Charge and Grease on One Face: An Antibody Fv against an Actinomycetota Toxin

The target was a toxin from Actinomycetota, and the binder an antibody Fv with one heavy-chain and one light-chain variable domain. The chosen face of the toxin poses a mixed chemical problem. Arginines and a lysine give it scattered positive charge, aspartates and a glutamate add negative charge close by, and isoleucine, valine and phenylalanine side chains lie between them. A binder must answer each charge while still covering the nonpolar ground. Every structure and every outcome below was computed, and nothing was measured, so whether any of these designs really binds is unknown.

Toxin sequence: MGLAIADTALRHGVARADALHAVRNHIRTFDLDEGFMMHIGPSHDGTLLEVGVVTRQGRSIVIHAMPARDKFTERRRP
Starting Fv, heavy chain then light chain: VH: QVQLKESGPGLVAPSQSLSITCTVSGFSLTYDDVNWVRQPPGKGLEWLGMIFSNGGTAYNSALKSRLSISKDNSKSQVFLKMNSLHTDDTARYYCARDYLSRFQYWGQGTTLTVSS VL: DIQMTQSPASLSASVGETVTITCRASGNIELAVAWYQQKQGKSPQLLVYYGDYLADGVPSRFSGSGSGTQYSLKINSLQPEDFGSYYCQHFYSLGLTFGGGTKLEIK

Predicted structure:
């Protein structure tokens, strides 16, 4: 599957292969307005990543990747 | 509510240095990246550089030798420093929040005039 | 850095007309383009990002298109409030450069 990755998505040091692995093996997704989906999934070494993907006209592009922030990995009570 | 506000010296002499502060609220600098953009009077937008949530930076390659961006996460402040000013550096300077590779929130900008 | 060549630099059109503004990137940017509107004396406002996703509150008469190195912003049925300056920007690689701008004037 041809999932493109913008170079700016890797600005926080996540390798391309790890971003793809996290998307393919995500454990959670969050719908972020207007076709953006945050995927929470492991890198190859098991580190949880947040990987943002935008999909348009059948084409998906990774636009964001970094170690998952607490707001995506912690349970919170109102 | 996300807000950004720039503050700077207004007027600076040539060859001196600029320091502008962007104070943010409504988001954490540990979560989101901040960009600097300038606009000379009557001209277009020029991206200057950015600081990432993790403290890394990137700069416009034409200006890199004169620019430095830093931040203080606990004070919610981002700092732009530019050395060796010339009159061409006269512009309105903006900071903007980078969220998922788009600049939805901008400060109002602060004007710098470089003049003798 | 990838350079964005924006055209035209200025444009005059009547209310109700359709106009198109174009940006050409010096390298493939894979739809990683945003478009901004700037009214005189104001900060830029995001209109369109990643092809043709509209920012909140942007009318559907605005649309983006393109692929690879060629991208366009189209404004259908131009309204009086649409005059101002327009800029493209890429987000594909570091060096998040803007196009040179297009000043849209209403006849």
């Amino acid at each position: 599957m041809g999932l493109a990755i913008a170079d700016t998505a890797l600005r926080h040091g996540v390798a391309r292969a790890d971003a793809l692995h996290a998307v393919r093996n995500h454990i959670r997704t969050f719908d972020l307005d207007e076709g953006f989906m945050m995927h929470i999934g492991p890198s190859h070494d098991g580190t949880l990543l947040e990987v943002g993907v935008v999909t348009r006209q059948g084409r998906s592009i990774v636009i964001h990747a970094m170690p998952a922030r607490d707001k995506f990995t912690e349970r919170r009570r109102p | 509510q996300v807000q950004l506000k720039e503050s700077g010296p207004g007027l600076v002499a040539p060859s001196q240095s600029l320091s502008i502060t962007c104070t943010v609220s409504g988001f954490s600098l540990t979560y989101d990246d901040v960009n600097w953009v300038r606009q000379p009077p009557g001209k277009g937008l020029e991206w200057l550089g950015m600081i990432f949530s993790n403290g890394g930076t990137a700069y416009n390659s034409a200006l890199k030798s004169r620019l430095s961006i830093s931040k203080d996460n606990s004070k919610s402040q981002v700092f732009l420093k530019m050395n060796s000013l010339h009159t061409d550096d006269t512009a309105r300077y903006y900071c903007a929040r980078d969220y998922l590779s788009r600049f939805q929130y901008w400060g109002q900008g602060t004007t710098l005039t470089v003049s003798s | 850095d990838i350079q964005m060549t924006q055209s035209p630099a200025s444009l005059s059109a009547s209310v109700g007309e359709t106009v198109t503004i174009t940006c050409r990137a010096s390298g493939n940017i894979e739809l990683a383009v945003a478009w901004y509107q700037q009214k005189q004396g104001k900060s830029p406002q995001l209109l369109v990002y990643y092809g043709d996703y509209l920012a909140d509150g942007v009318p559907s008469r605005f649309s983006g298109s393109g692929s690879g190195t060629q991208y366009s912003l189209k404004i259908n049925s131009l309204q009086p409030e649409d005059f101002g300056s327009y800029y493209c920007q890429h987000f594909y690689s570091l060096g998040l450069t803007f196009g040179g701008g297009t000043k849209l004037e209403i006849k």

Numbering runs sequentially along each chain. In the starting model, heavy-chain Asp32 and Asp33 (CDR-H1) and Asp98 (CDR-H3) faced the toxin's Arg69 and Arg11. The light chain covered the toxin's strands with Leu31, Tyr50, Asp52 and Tyr53, while its CDR-L3 ran along the helix at Asp7 and Thr8. Each step below altered the parent sequence, meaning the best design so far.

Step 1. The mutation was heavy-chain D33Q, in CDR-H1. Asp33 had formed a salt bridge with the toxin's Arg11 and a hydrogen bond to His12. The mutant underperformed by a wide margin in silico, and the parent sequence was kept. Gln33 found no reliable placement in the model. Glutamine is polar but uncharged, so the likely loss was the negative charge opposite Arg11.

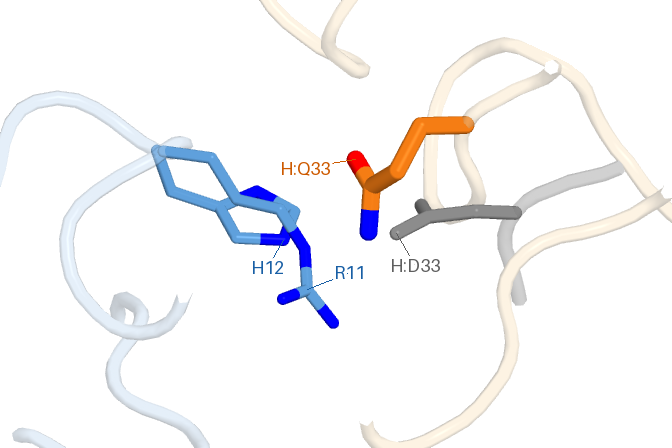
Heavy-chain D33Q, shown with the toxin's Arg11 and His12; the old side chain is gray, the new one orange and the toxin's residues blue. In every panel, a dashed line is a polar contact in that particular model; some don't hold up in repeat predictions, and the text doesn't count them.

Step 2. Three mutations came together: heavy-chain D33Y + light-chain G51Y + light-chain D52Q. Asp33 held Arg11 and His12 as before, Gly51 had no steady contact, and Asp52, also in CDR-L2, formed a salt bridge with the toxin's Arg56. Predicted binding was far weaker, so the parent sequence stood. None of the new side chains was placed with confidence. Two negative charges facing arginines had gone, a plausible cause, though the trio cannot be separated.

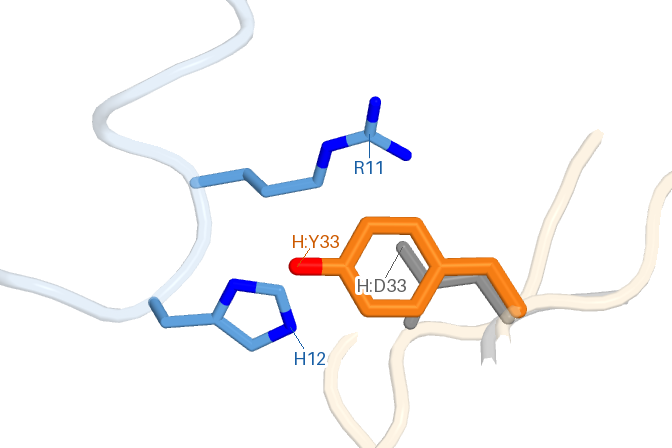
Heavy-chain D33Y laid onto the earlier design's pose, with the toxin's Arg11 and His12.

Step 3. Light-chain Y53R changed a CDR-L2 tyrosine that had packed on the toxin's Glu34, Gly35 and Arg56. Computed binding went up, and Arg53 was carried forward. The new side chain formed a salt bridge with Glu34 and a hydrogen bond to that residue's backbone, although it also lay near the like-charged Arg56. The attraction to Glu34 probably outweighed that repulsion.

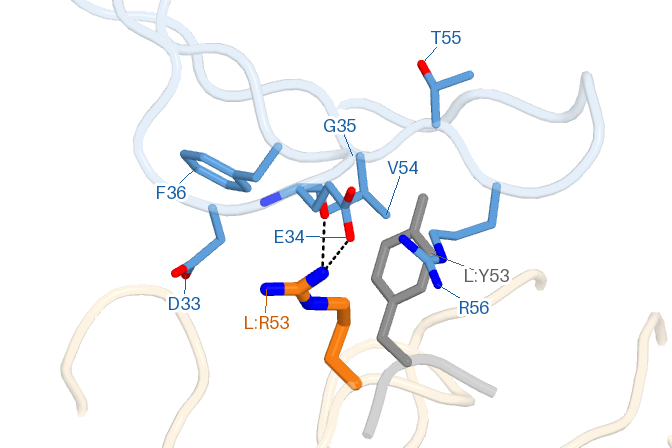
Light-chain Y53R among the toxin's Asp33, Glu34, Gly35, Phe36, Val54, Thr55 and Arg56.

Step 4. Heavy-chain Y31R + heavy-chain F52G + light-chain L94A altered three packing residues. Tyr31 (CDR-H1) had lain against the toxin's Arg69, Phe52 (CDR-H2) against Arg11, and Leu94 (CDR-L3) against Thr8. The triple mutant was expected to be a weaker binder and was set aside. No replacement had a dependable position. Lost packing surface and a new positive charge near Arg69 may both have contributed, but the step does not divide the blame.

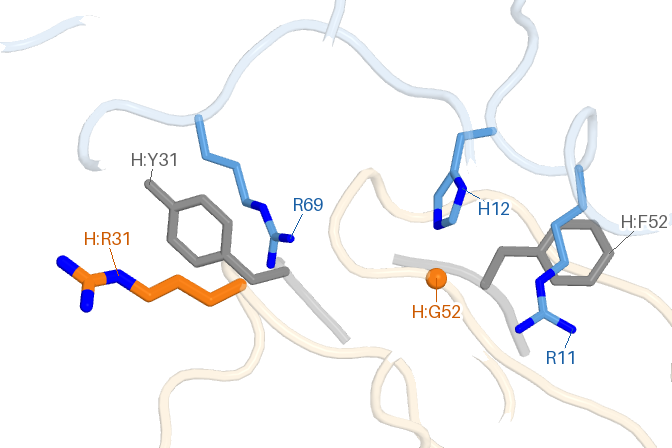
Heavy-chain Y31R and F52G, with the toxin's Arg11, His12 and Arg69.

Step 5. Light-chain L31F exchanged one nonpolar CDR-L1 side chain for a larger, aromatic one. Leu31 had packed on the toxin's Arg56, Arg59 and Ile61. Computed binding was essentially unchanged, and the parent sequence remained. Phe31 kept the two arginines but lost Ile61, which light-chain Glu30 now covered. That exchange of contacts may explain the near tie.

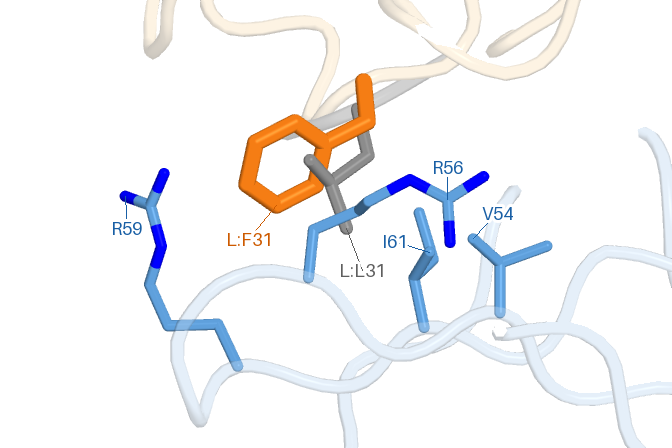
Light-chain L31F, with the toxin's Val54, Arg56, Arg59 and Ile61.

Step 6. Heavy-chain R102P fell in CDR-H3, at a residue with no steady contact to the toxin. Predicted binding stayed about level, and Arg102 was retained. Pro102 made no steady contact either. Packing of heavy-chain Asn54 on the toxin's His12 and of light-chain Phe91 on Ile63 disappeared, evidently at little computed cost.

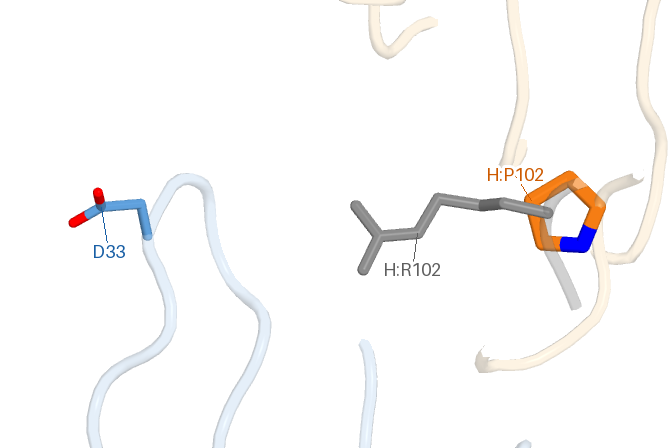
Heavy-chain R102P, with the toxin's Asp33.

Step 7. Heavy-chain R102T tested the same position, where the parent arginine still lacked a steady partner. This time the mutant underperformed in silico, and the parent sequence was kept. Thr102 also stayed clear of the toxin. Asn54 again lost His12, as it had with proline, while light-chain Leu31 gave up Ile61 and Glu30 gained it. These contacts do not convincingly explain why threonine fared worse than proline.

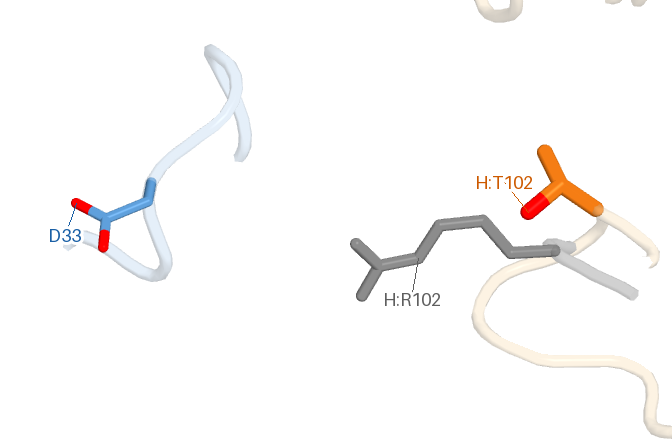
Heavy-chain R102T, with the toxin's Asp33.

Step 8. Heavy-chain S101K replaced a small CDR-H3 residue that made only marginal contact with the toxin's Arg11 and Ile63. Computed binding went down, and Ser101 stayed. Lys101 left both neighbors and grazed Thr8 instead. A long, positively charged side chain is probably a poor companion for Arg11.

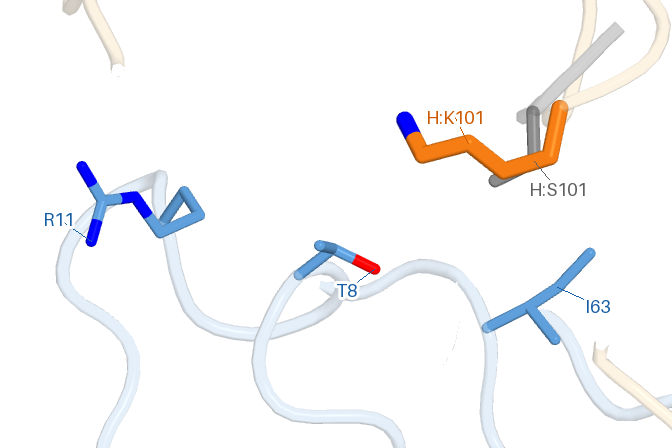
Heavy-chain S101K, with the toxin's Thr8, Arg11 and Ile63.

Step 9. Heavy-chain D33N + F52V + N54K changed three residues around one patch of the toxin. Asp33 formed the salt bridge with Arg11 and the hydrogen bond to His12, Phe52 packed on Arg11, and Asn54 (CDR-H2) packed on His12. Predicted binding was much weaker, and all three mutations were dropped. None of the new side chains settled reliably. Removing a negative charge and adding a positive one near Arg11 is a plausible cause, but the effects remain entangled.

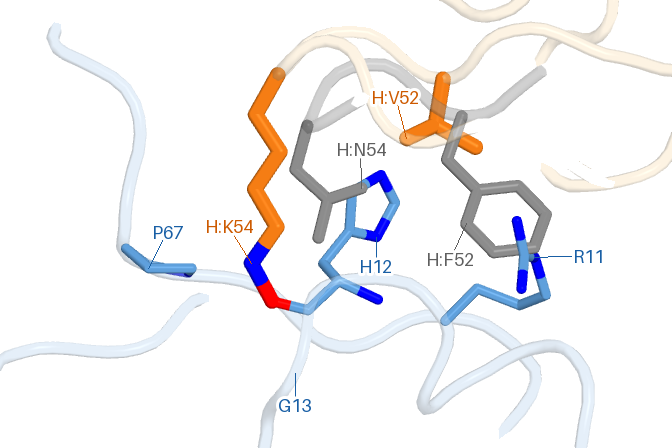
Heavy-chain N54K and F52V, with the toxin's Arg11, His12, Gly13 and Pro67.

Step 10. Light-chain D52S tested on its own a position earlier altered only in company. Asp52 formed a salt bridge with the toxin's Arg56. The outcome was about even, so the parent sequence was left unchanged. Ser52 still packed on Arg56 and hydrogen-bonded to it, and this polar contact may have compensated for the missing charge.

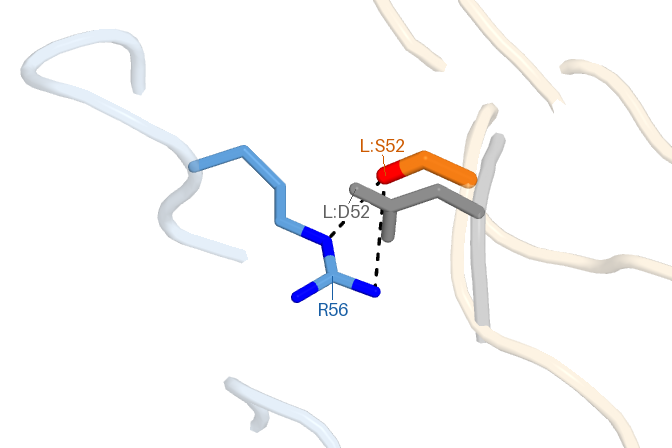
Light-chain D52S, with the toxin's Arg56.

Step 11. Heavy-chain S53P affected a CDR-H2 serine that hydrogen-bonded to the toxin's His12. The mutant was expected to be a weaker binder, and Ser53 was kept. Pro53 packed on His12, and heavy-chain Asp32 gained a salt bridge with Arg69, but several packing contacts elsewhere were lost. Proline's side chain cannot hydrogen-bond, which probably accounts for part of the decline.

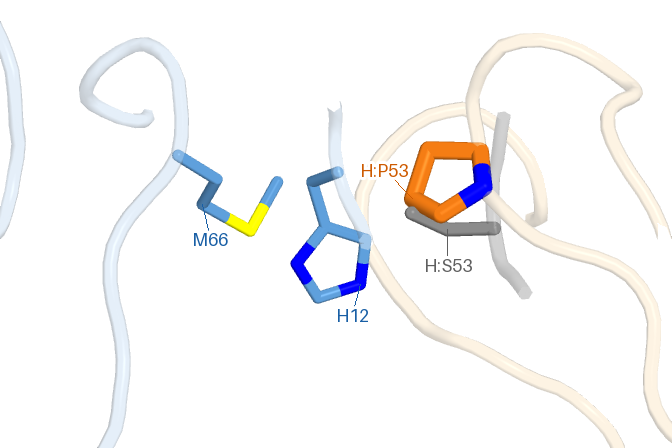
Heavy-chain S53P, with the toxin's His12 and Met66.

Step 12. Light-chain A32M enlarged a small CDR-L1 residue that had no steady contact with the toxin. It outperformed the parent sequence by a wide margin in silico, and Met32 was carried forward. The longer side chain packed on the toxin's Ala6 and Ile63. Leu31 lost its packing on Arg56 and Ile61, so the gain was not free, but filling nonpolar space with a nonpolar side chain is the likeliest reason for it.

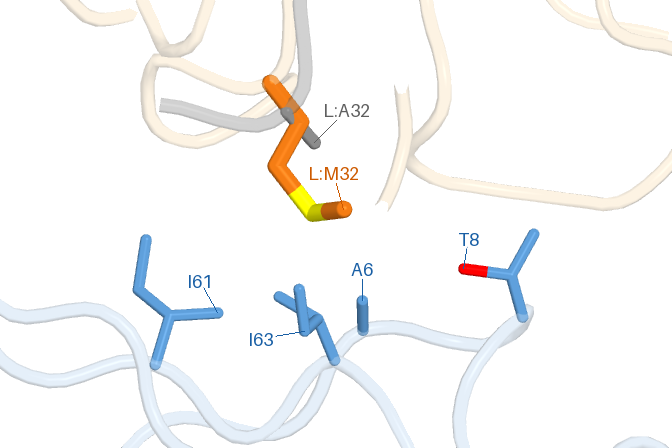
Light-chain A32M, with the toxin's Ala6, Thr8, Ile61 and Ile63.

Step 13. Light-chain Y49F + Y50F + R53E combined three mutations. Tyr49, a framework residue, just reached the toxin's Asp33; Tyr50 (CDR-L2) packed on Val54 and Arg56; Arg53 engaged Glu34. Computed binding went down, and the parent sequence held. Phe49 lost its contact, and Phe50 packed on Val54 and Ile63. Glu53 paired with Arg56 but sat near the like-charged Glu34, a probable source of strain, though the other two changes may have shared in the loss.

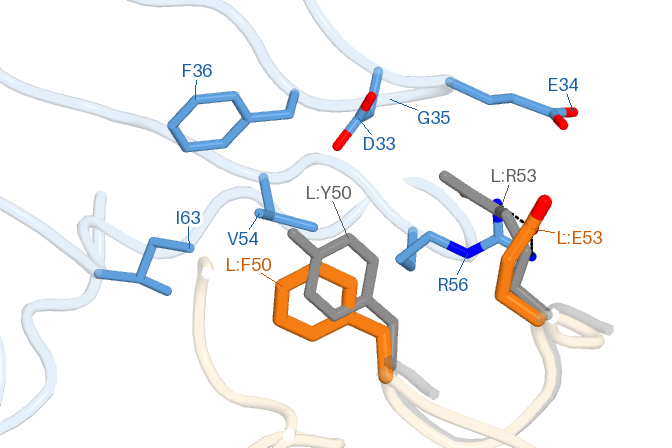
Light-chain Y50F and R53E, with the toxin's Asp33, Glu34, Gly35, Phe36, Val54, Arg56 and Ile63.

Step 14. Heavy-chain Y99D put a charged residue in place of a CDR-H3 tyrosine that lightly touched the toxin's Leu32. Predicted binding was weaker, and Tyr99 was retained. Asp99 had no steady contact, and two hydrogen bonds elsewhere, from heavy-chain Thr30 and light-chain Asp52, were lost. A charged side chain is a poor match for leucine, which may be why.

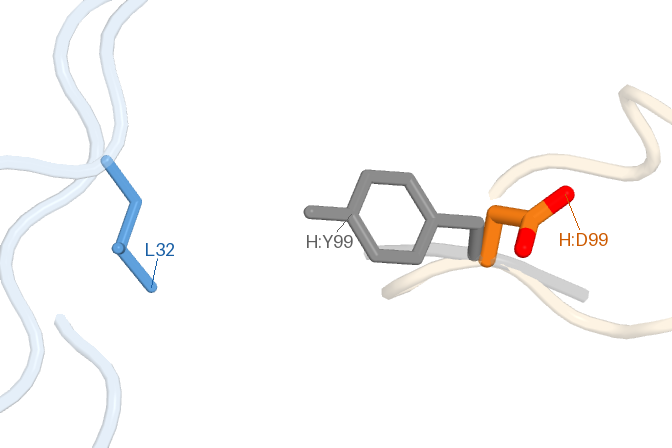
Heavy-chain Y99D, with the toxin's Leu32.

Step 15. Heavy-chain N54Y replaced the CDR-H2 asparagine that packed on the toxin's His12. The mutant was expected to be a far weaker binder, and Asn54 stayed. Tyr54 had no trustworthy position in the model. Its bulk may not have fitted where the smaller asparagine did.

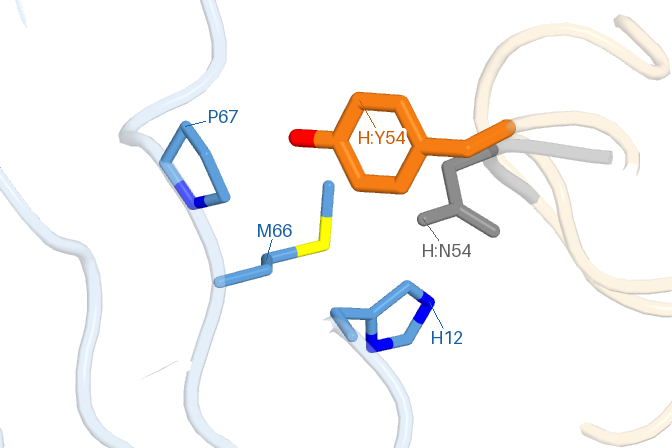
Heavy-chain N54Y, with the toxin's His12, Met66 and Pro67.

Step 16. Light-chain Y49R returned to the framework tyrosine that brushed the toxin's Asp33. Computed binding fell sharply, and the parent sequence was kept. Yet Arg49 formed a salt bridge with Glu34, while light-chain Tyr92 lost one backbone hydrogen bond to Thr8. The contacts alone do not account for so large a drop.

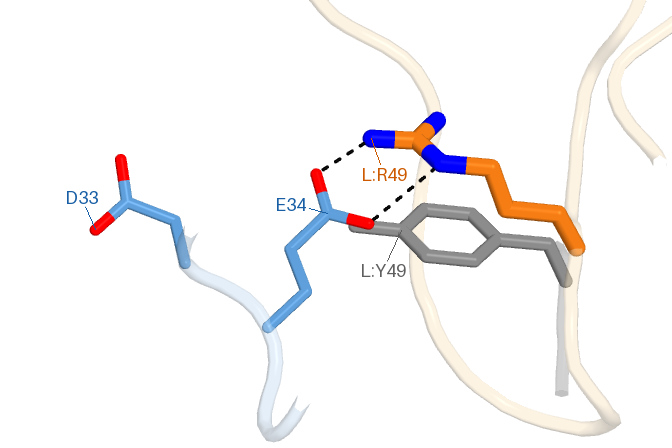
Light-chain Y49R, with the toxin's Asp33 and Glu34.

Step 17. Light-chain Y92E changed a CDR-L3 tyrosine that packed on the toxin's Ala6 and whose backbone hydrogen-bonded to Asp7 and Thr8. The mutant greatly underperformed in silico, and Tyr92 was retained. Glu92 lost those contacts and lay close to Asp7. Repulsion between two negative charges is the likely reason.

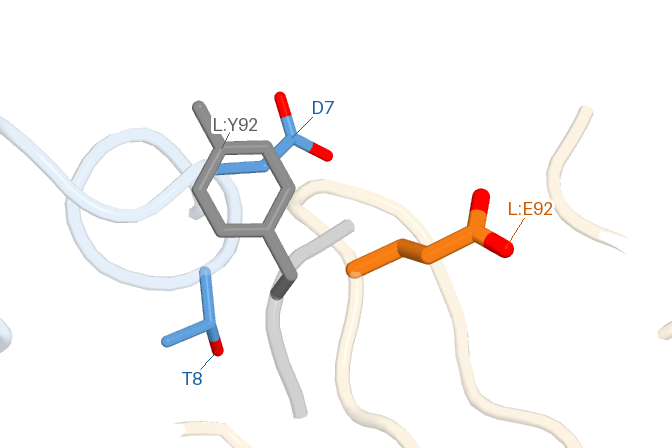
Light-chain Y92E, the old binder laid onto the new pose, with the toxin's Asp7 and Thr8.

Step 18. Heavy-chain Y31D + heavy-chain S53T + light-chain D52S came together. Tyr31 packed on the toxin's Arg69 and Lys71, Ser53 hydrogen-bonded to His12, and Asp52 paired with Arg56 and hydrogen-bonded to Gln57. Predicted binding was stronger, and all three were carried forward. Asp31 formed salt bridges with Arg69 and Lys71, Thr53 only skimmed His12 and Met66, and Ser52 kept Gln57. The new charge pairing is a plausible cause, but credit belongs to the set.

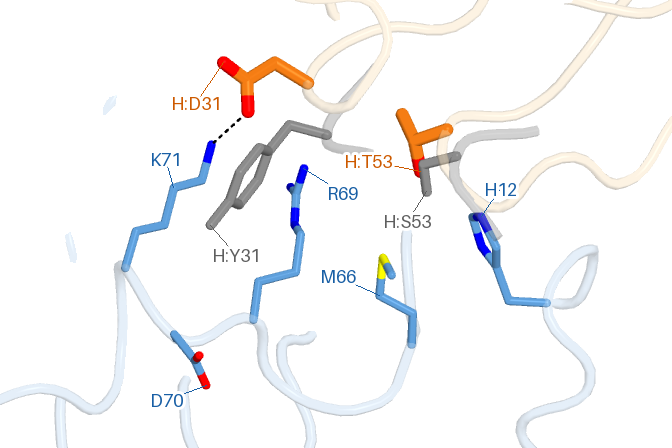
Heavy-chain Y31D and S53T, with the toxin's His12, Met66, Arg69, Asp70 and Lys71.

The sequence from step 18 was the overall best, with predicted binding far stronger than the starting design's. It carried heavy-chain Y31D and S53T and light-chain A32M, D52S and Y53R.

Final Fv, heavy chain then light chain: VH: QVQLKESGPGLVAPSQSLSITCTVSGFSLTDDDVNWVRQPPGKGLEWLGMIFTNGGTAYNSALKSRLSISKDNSKSQVFLKMNSLHTDDTARYYCARDYLSRFQYWGQGTTLTVSS VL: DIQMTQSPASLSASVGETVTITCRASGNIELMVAWYQQKQGKSPQLLVYYGSRLADGVPSRFSGSGSGTQYSLKINSLQPEDFGSYYCQHFYSLGLTFGGGTKLEIK

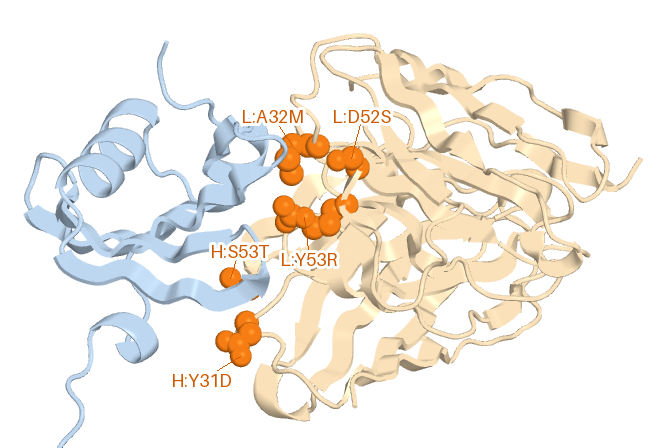
The whole final complex, with the toxin pale blue, the binder pale orange and the side chains that differ from the start as orange spheres.

What this toxin wants from a binder, so far as the predictions go, is charge matched residue by residue, with nonpolar side chains in between. They favor aspartate at heavy-chain 33, facing Arg11: every replacement there did much worse, although only glutamine was tried alone. Aspartate at heavy-chain 31 suits Arg69 and Lys71, with the caution that it arrived in company. At light-chain 53, arginine facing Glu34 is favored over tyrosine, and probably over glutamate. Light-chain 32 wants a nonpolar side chain long enough to reach Ala6 and the isoleucines, as methionine does. Light-chain 92 should stay tyrosine rather than become acidic beside Asp7, and heavy-chain 54 should stay small. Light-chain 52 is more forgiving, since serine served about as well as aspartate. The predictions advise against lysine at heavy-chain 101, near Arg11, proline at heavy-chain 53 and arginine at light-chain 49. That last case is a reminder that a new salt bridge does not by itself make a better interface.